# Nanobody design against a DUF3006 domain-containing protein

The target was a DUF3006 domain-containing protein from Oscillospiraceae.

Target sequence: MRKLVIDRFDGKYAICEGEGKDGEIRKFAIPMQEVPKDASEGVCIVINDEGEIAVDHEETEKRKAQILSKEKKLIK

Starting nanobody, numbered sequentially rather than by an antibody scheme: QVQLQESGGGLVQPGGSLRLSCAASGSVSSVILTGWYRQPPGKQREWVATITPLDGTEYADSVKGRFAISRDNAKNTVYLQMNDLKPEDTAVYYCNAETLSSDSWGQGTQVTVSS

Predicted complex (target, then binder):
């Protein structure tokens, strides 16, 4: 199971970030045809061992909350 | 489901150049990231460079400015241009292709930088 975040859409691909095989954050280009129709920029996705992609709504909301908390600290 | 074949390794003097090739076959349209890794003598395999199907590239600090990764989509081939080679670049170089469900490695090609 692999977890990624969609950074942006770029032509026929979604540019995503996630942990690569070496443990470092890497960018990936996922064909748009594999991206769930309800996915948008900033959304977290999971890829199961069969290569099927789904939106991780719980992780998406968790990440949004974390970003908002960090932004409040920066403003202060 | 993706098969990889490396080529282009060899013996070269310090300051020299080599171009490695990684030819892919099989389910190549499913590749989301291709990369080069190397294993120096007596050390663990380490990351060198990666490239996406949109030509986004990233490099290890030790090779930035000297190595360039590129691809030719028509040939399903990824290249690593290695310039200003140093003895510490001596290693077996491996190509890796990642898909949504798996990843594949090539057999490796030896690069030896020695005077």
């Amino acid at each position: 199971m692999r977890k990624l975040v969609i950074d942006r859409f770029d032509g026929k691909y979604a540019i995503c970030e996630g942990e690569g095989k070496d443990g470092e954050i890497r960018k990936f280009a996922i064909p748009m045809q594999e991206v769930p129709k309800d996915a948008s920029e900033g959304v977290c996705i999971v890829i199961n061992d069969e290569g099927e992609i789904a939106v991780d709504h719980e992780e998406t909301e968790k990440r949004k909350a974390q970003i908002l908390s960090k932004e409040k600290k920066l403003i202060k | 489901q993706v098969q990889l074949q490396e080529s282009g390794g060899g013996l070269v003097q310090p300051g020299g150049s080599l171009r490695l090739s990684c030819a892919a076959s099989g389910s190549v349209s499913s590749v989301i990231l291709t990369g080069w890794y190397r294993q120096p003598p007596g050390k663990q395999r380490e990351w060198v460079a990666t490239i996406t199907p949109l030509d986004g590239t990233e490099y290890a600090d030790s090779v930035k400015g000297r190595f360039a990764i590129s691809r030719d989509n028509a040939k399903n081939t990824v290249y690593l241009q290695m310039n200003d080679l140093k003895p510490e670049d001596t290693a077996v170089y491996y190509c890796n292709a990642e898909t949504l469900s798996s990843d594949s490695w090539g057999q490796g090609t030896q690069v030896t930088v020695s005077s």

All structures and outcomes below were computational predictions, and none was tested experimentally.

## 1. Variant L100F

The binder's L100, in CDR3, lay against target residues I30, E34, I47, G51 and I53. When L100F was introduced, predicted binding became much looser, and the starting design remained the current lead. The variant could not be placed reliably on the target. Its rigid aromatic ring was probably too bulky for this largely nonpolar pocket.

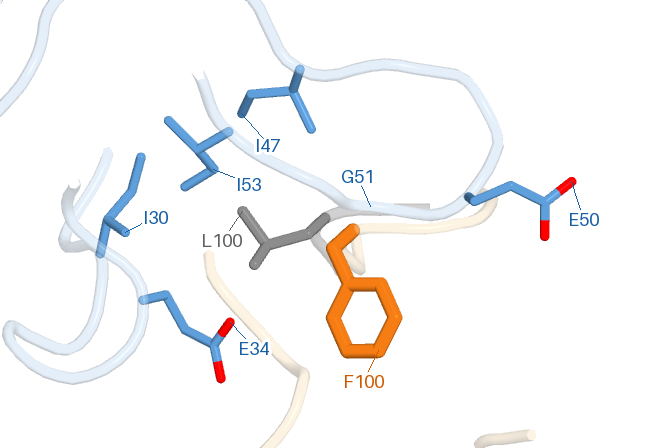
L100F laid onto the earlier design's pose, with the old side chain gray, the new one orange and target residues I30, E34, I47, E50, G51 and I53 blue. These views use one predicted model apiece and draw its polar contacts as dashes; the text counts only contacts that most of the models share.

## 2. Variant L100I

L100I exchanged the same pocket-filling leucine for its isomer. Predicted binding weakened relative to the current lead, and no dependable binding arrangement emerged. Isoleucine matches leucine in size and hydrophobicity but branches closer to the backbone, which suggested that shape mattered here.

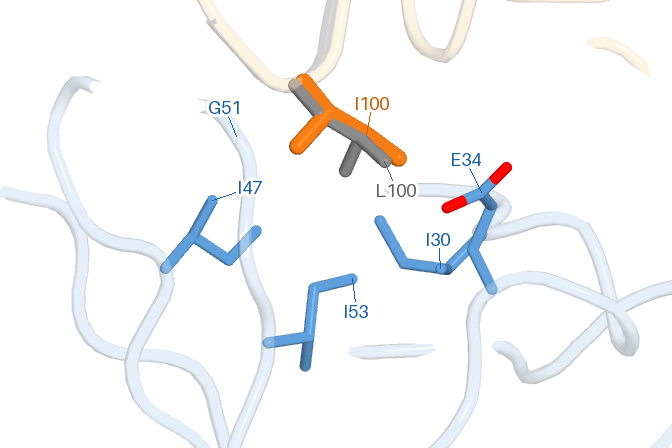
L100I beside target residues I30, E34, I47, G51 and I53.

## 3. Variant E58W

E58W replaced a CDR2 glutamate that only grazed target residues I25, R26 and K27. In silico, this looked like a downgrade, and the binder's placement became uncertain. Despite its light contact, the acidic side chain may have complemented the target's basic R26 and K27 in a way that neutral tryptophan could not.

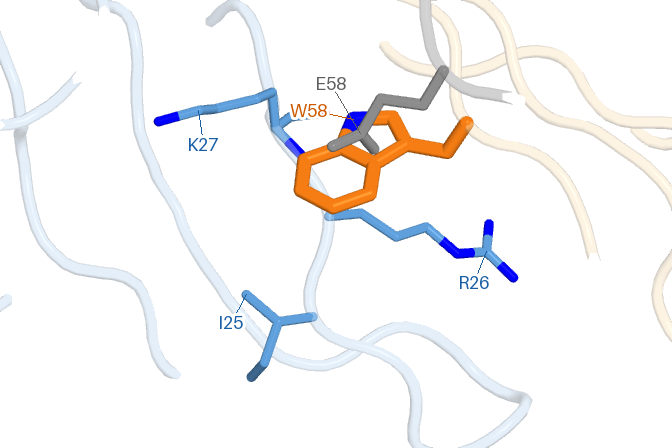
E58W with target residues I25, R26 and K27.

## 4. Variant S29D

The binder's S29, in CDR1, had no persistent contact with the target. The binder bearing S29D was predicted to engage the target more tightly than the current lead, and the replacement was carried forward. The aspartate made no lasting contact either, although the binder's N96 gained a hydrogen bond to target K21. The contacts offered no direct explanation, but an effect on loop shape or overall charge was possible.

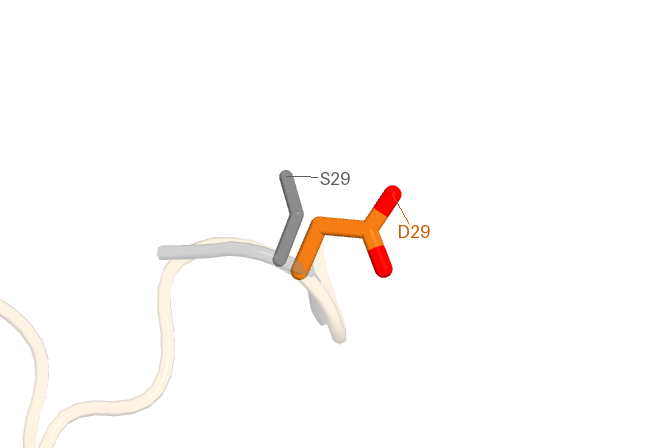
S29D, with no target residue near enough to be drawn.

## 5. Variant I32L

In CDR1, I32 rested on the target strand carrying F28, A29 and I30, and its backbone formed a hydrogen bond with that of A29. In terms of predicted binding, I32L was a large step backward from the current lead. No reliable complex was obtained. Isoleucine's β-branching favors an extended backbone, so leucine may have disturbed both the strand pairing and the side-chain fit.

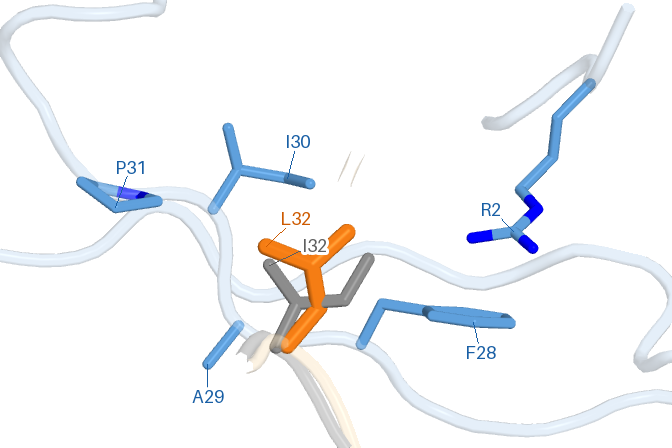
I32L with target residues R2, F28, A29, I30 and P31.

## 6. Variant P53Y

The CDR2 residue P53 sat against target Y13 and A29. With P53Y in place, modelled binding was far looser, and the binder had no well-defined position. Proline is compact and restricts the backbone, so tyrosine could have crowded the target surface, relaxed the loop, or both.

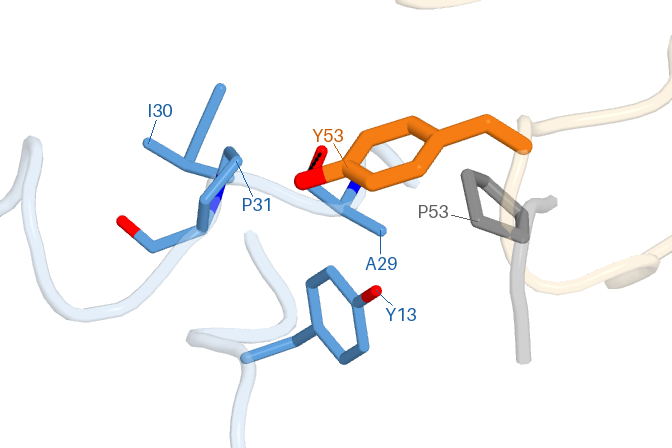
P53Y beside target residues Y13, A29, I30 and P31.

## 7. Variant D103N

The binder's D103, in CDR3, formed a salt bridge with target K21. For D103N, the prediction was weaker binding than that of the current lead. The complex was too uncertain for contacts to be assigned. Because asparagine keeps roughly the shape of aspartate without its charge, lost attraction to the lysine was the likely cause.

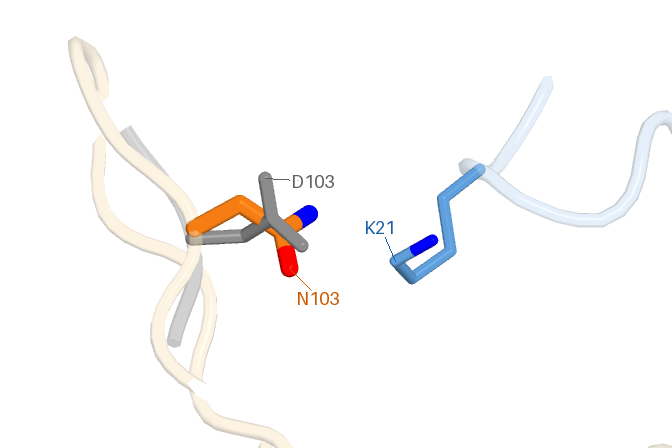
D103N with target residue K21.

## 8. Variant L100A

L100A trimmed the CDR3 leucine that touched target I30, E34, I47, G51 and I53 to a methyl group. The calculation indicated a severe downgrade and gave no trustworthy binding geometry. Alanine was presumably too short to reach the target's isoleucines and bury their nonpolar surface.

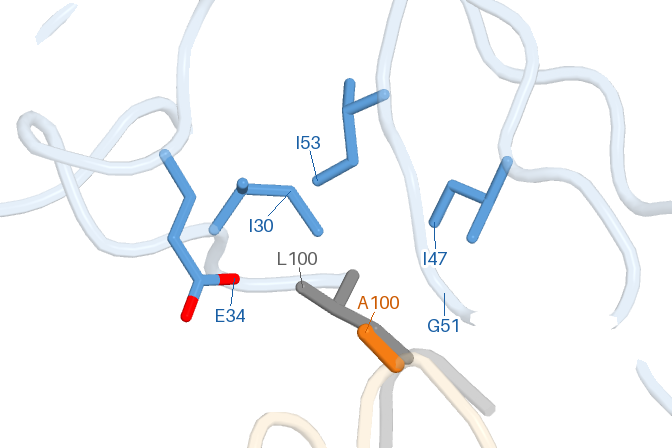
L100A with target residues I30, E34, I47, G51 and I53.

## 9. Variant L100P

L100P put proline in place of the leucine in that same pocket. This binder was expected to engage the target far less tightly than the current lead, which still carried only S29D. Its position on the target was unresolved. Proline probably lacked the necessary reach and may also have distorted CDR3.

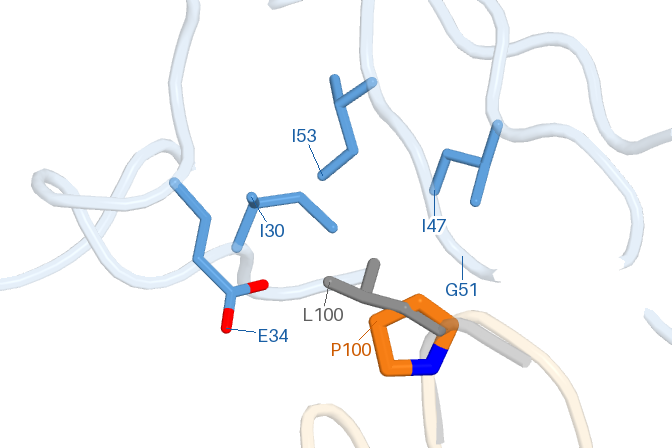
L100P with target residues I30, E34, I47, G51 and I53.

## 10. Variant T50G

The binder's T50, in CDR2, only brushed target R26. For predicted binding, T50G was an improvement, and S29D/T50G became the current lead. Glycine made no sustained target contact, and target K21 lost both its hydrogen bond with binder N96 and a salt bridge with binder E98. These changes did not explain the gain, although removing the side chain might have given neighboring residues room to settle.

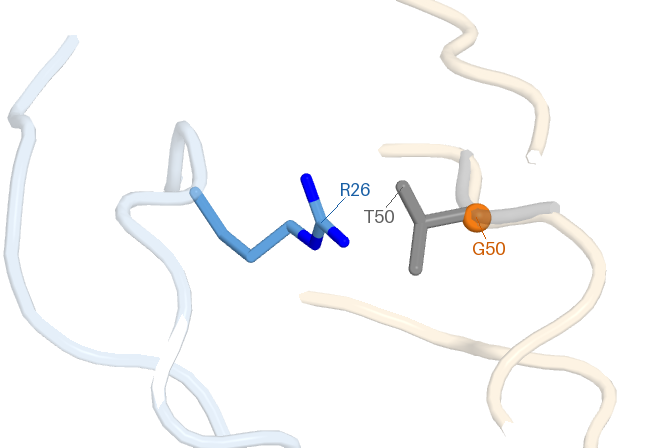
T50G with target residue R26.

## 11. Variant L100Y

In CDR3, L100 still nestled among target I30, E34, I47, G51 and I53. Introducing L100Y greatly loosened predicted binding and left no credible placement for the binder. Tyrosine probably shared phenylalanine's excess bulk, and its hydroxyl would have been costly to bury without a partner.

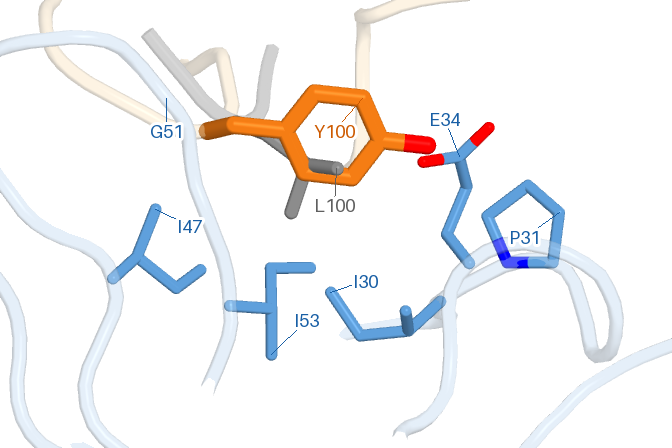
L100Y with target residues I30, P31, E34, I47, G51 and I53.

## 12. Variant L54I

The CDR2 residue L54 contacted target D10, Y13 and I15. With L54I, computed binding was essentially unchanged, and the current lead was retained. Isoleucine touched the same target residues, suggesting that this site was less sensitive to branching than the pocket around binder position 100.

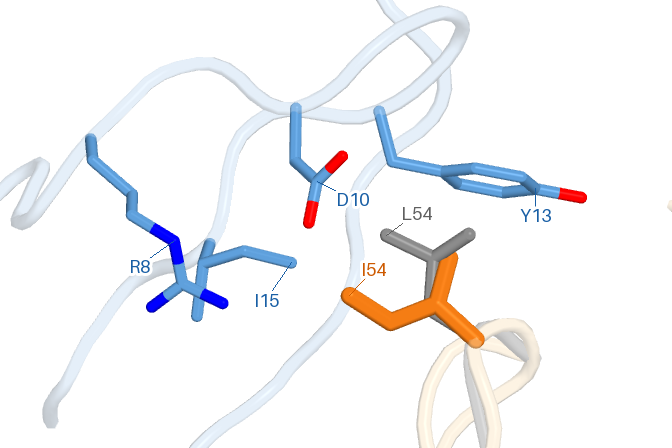
L54I beside target residues R8, D10, Y13 and I15.

## 13. Variant E58R

E58R reversed the charge of the CDR2 glutamate, which now lightly touched target R26 and K27. In silico, it appeared to be a major downgrade, and no convincing complex formed. Repulsion from those basic target residues would explain why arginine was more damaging than neutral tryptophan had been, although the two were tested on different leads.

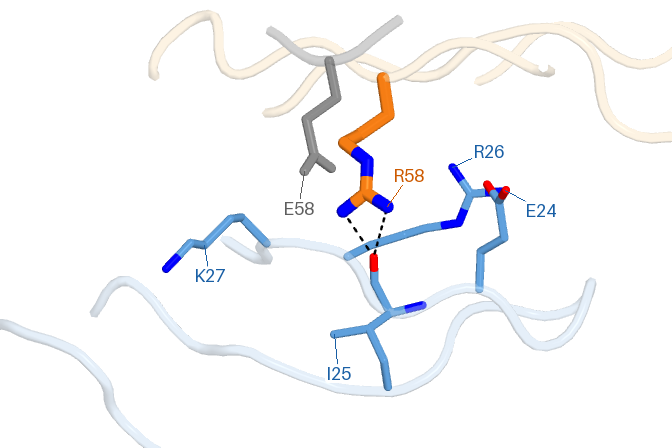
E58R with target residues E24, I25, R26 and K27.

## 14. Variant L54A

L54A shortened the CDR2 leucine that lay against target D10, Y13 and I15. The resulting binder was predicted to hold the target more tightly, making S29D/T50G/L54A the current lead. Alanine kept only the contact with Y13, but binder T52 now met target A29, and binder E58 gained a hydrogen bond to the backbone of target K27. The smaller side chain may have let CDR2 settle closer to that strand, which the bulkier leucine and isoleucine would have hindered.

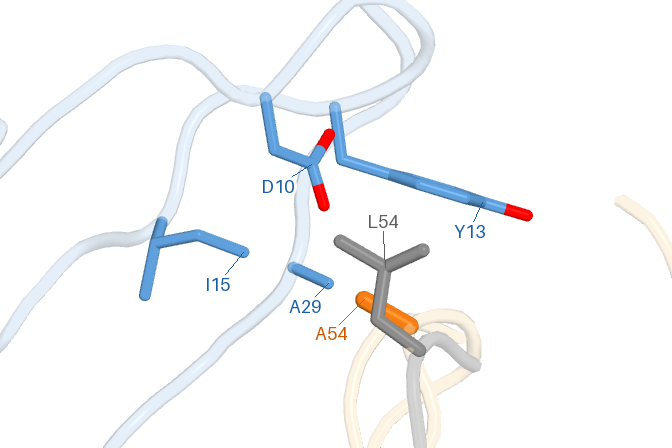
L54A with target residues D10, Y13, I15 and A29.

## 15. Variant L100V

L100V placed a shorter, β-branched residue where the CDR3 leucine met target I30, E34, I47, G51 and I53. In modelled binding, it was a step backward from the current lead. Valine reached only I47 and G51, and binder S101 lost its contact with target E50. Incomplete filling of the pocket was the likely reason.

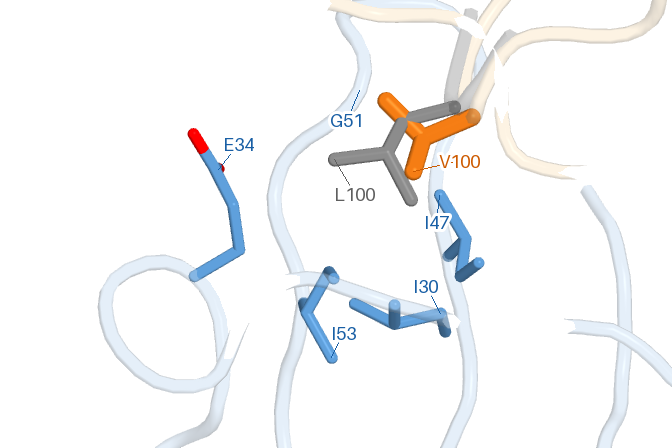
L100V with target residues I30, E34, I47, G51 and I53.

## 16. Variant T99N

The binder's T99, in CDR3, made only glancing contact with target R2. When T99N was introduced, predicted binding held about steady, and the replacement was not kept. The backbone of N99 formed a hydrogen bond to R2. Binder I32 also met R2, and binder E98 gained a hydrogen bond to the backbone of target K21. Meanwhile, binder S101 shifted from target E50 to D49, binder L100 lost target I53, and binder E58 lost its hydrogen bond to target K27. The gains and losses apparently offset one another.

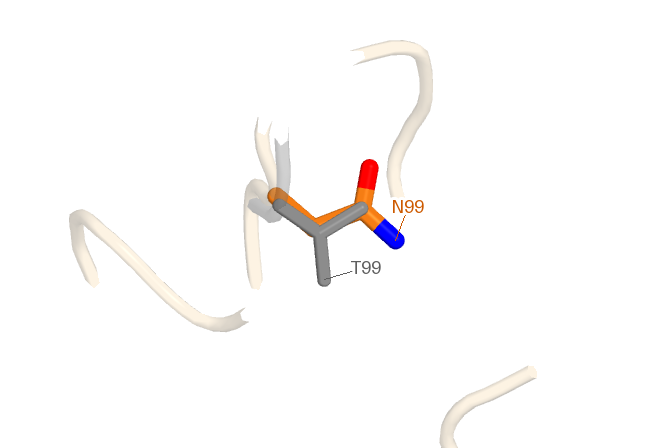
T99N, with no target residue close enough to be shown.

## 17. Variant T99I

T99I made the same threonine, at the fringe of target R2, into a nonpolar residue. Predicted binding was about unchanged, so the current lead stood. The backbones of binder I99 and L100 formed hydrogen bonds to R2, and binder E98 formed one to the backbone of target K21. Again, binder S101 moved from target E50 to D49, and L100 lost target I53. Similar results from polar and nonpolar replacements suggested that the side chain at position 99 contributed little.

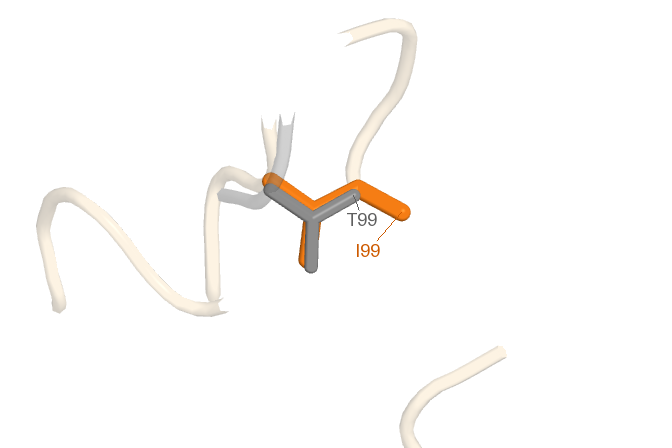
T99I, with no target residue near enough to be drawn.

## What the target wants from a binder

The best design overall was S29D/T50G/L54A. It was predicted to bind far better than the starting nanobody, with moderate confidence in its modelled interface.

Final sequence: QVQLQESGGGLVQPGGSLRLSCAASGSVDSVILTGWYRQPPGKQREWVAGITPADGTEYADSVKGRFAISRDNAKNTVYLQMNDLKPEDTAVYYCNAETLSSDSWGQGTQVTVSS

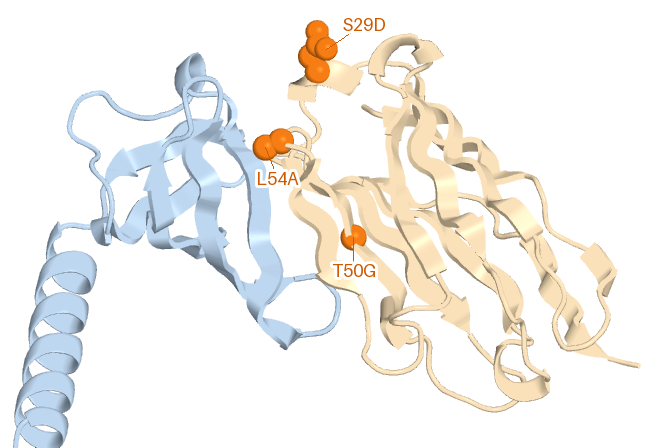
The whole final complex, with the target pale blue, the binder pale orange and the side chains that differ from the start as orange spheres.

The predictions favored leucine at binder position 100, in the pocket formed by target I30, E34, I47, G51 and I53. Aromatic residues, alanine and proline were heavily penalized there, and even isoleucine and valine fell short. They also favored keeping binder I32 along the target strand from F28 to I30, and the compact P53 against target Y13 and A29, although only one alternative was tried at each.

Near the target's basic residues, the predictions preferred acidic side chains: binder D103 opposite K21, and binder E58 beside R26 and K27. Neutral replacements weakened predicted binding, and a positive one at position 58 weakened it greatly. The final model also paired binder E98 with target R2 in a salt bridge, and set binder L33 against target F28, binder Y37 against target K21, and binder W47 against target D22 and R26. None of those binder positions was varied.

In CDR2, the predictions favored small residues, glycine at position 50 and alanine at 54, while in CDR1 aspartate at 29 helped without any lasting target contact. Position 99 tolerated both replacements without benefit. Overall, the models favored preserving the closely fitted nonpolar residues and complementary charges while trimming bulk on either side of the binder's P53.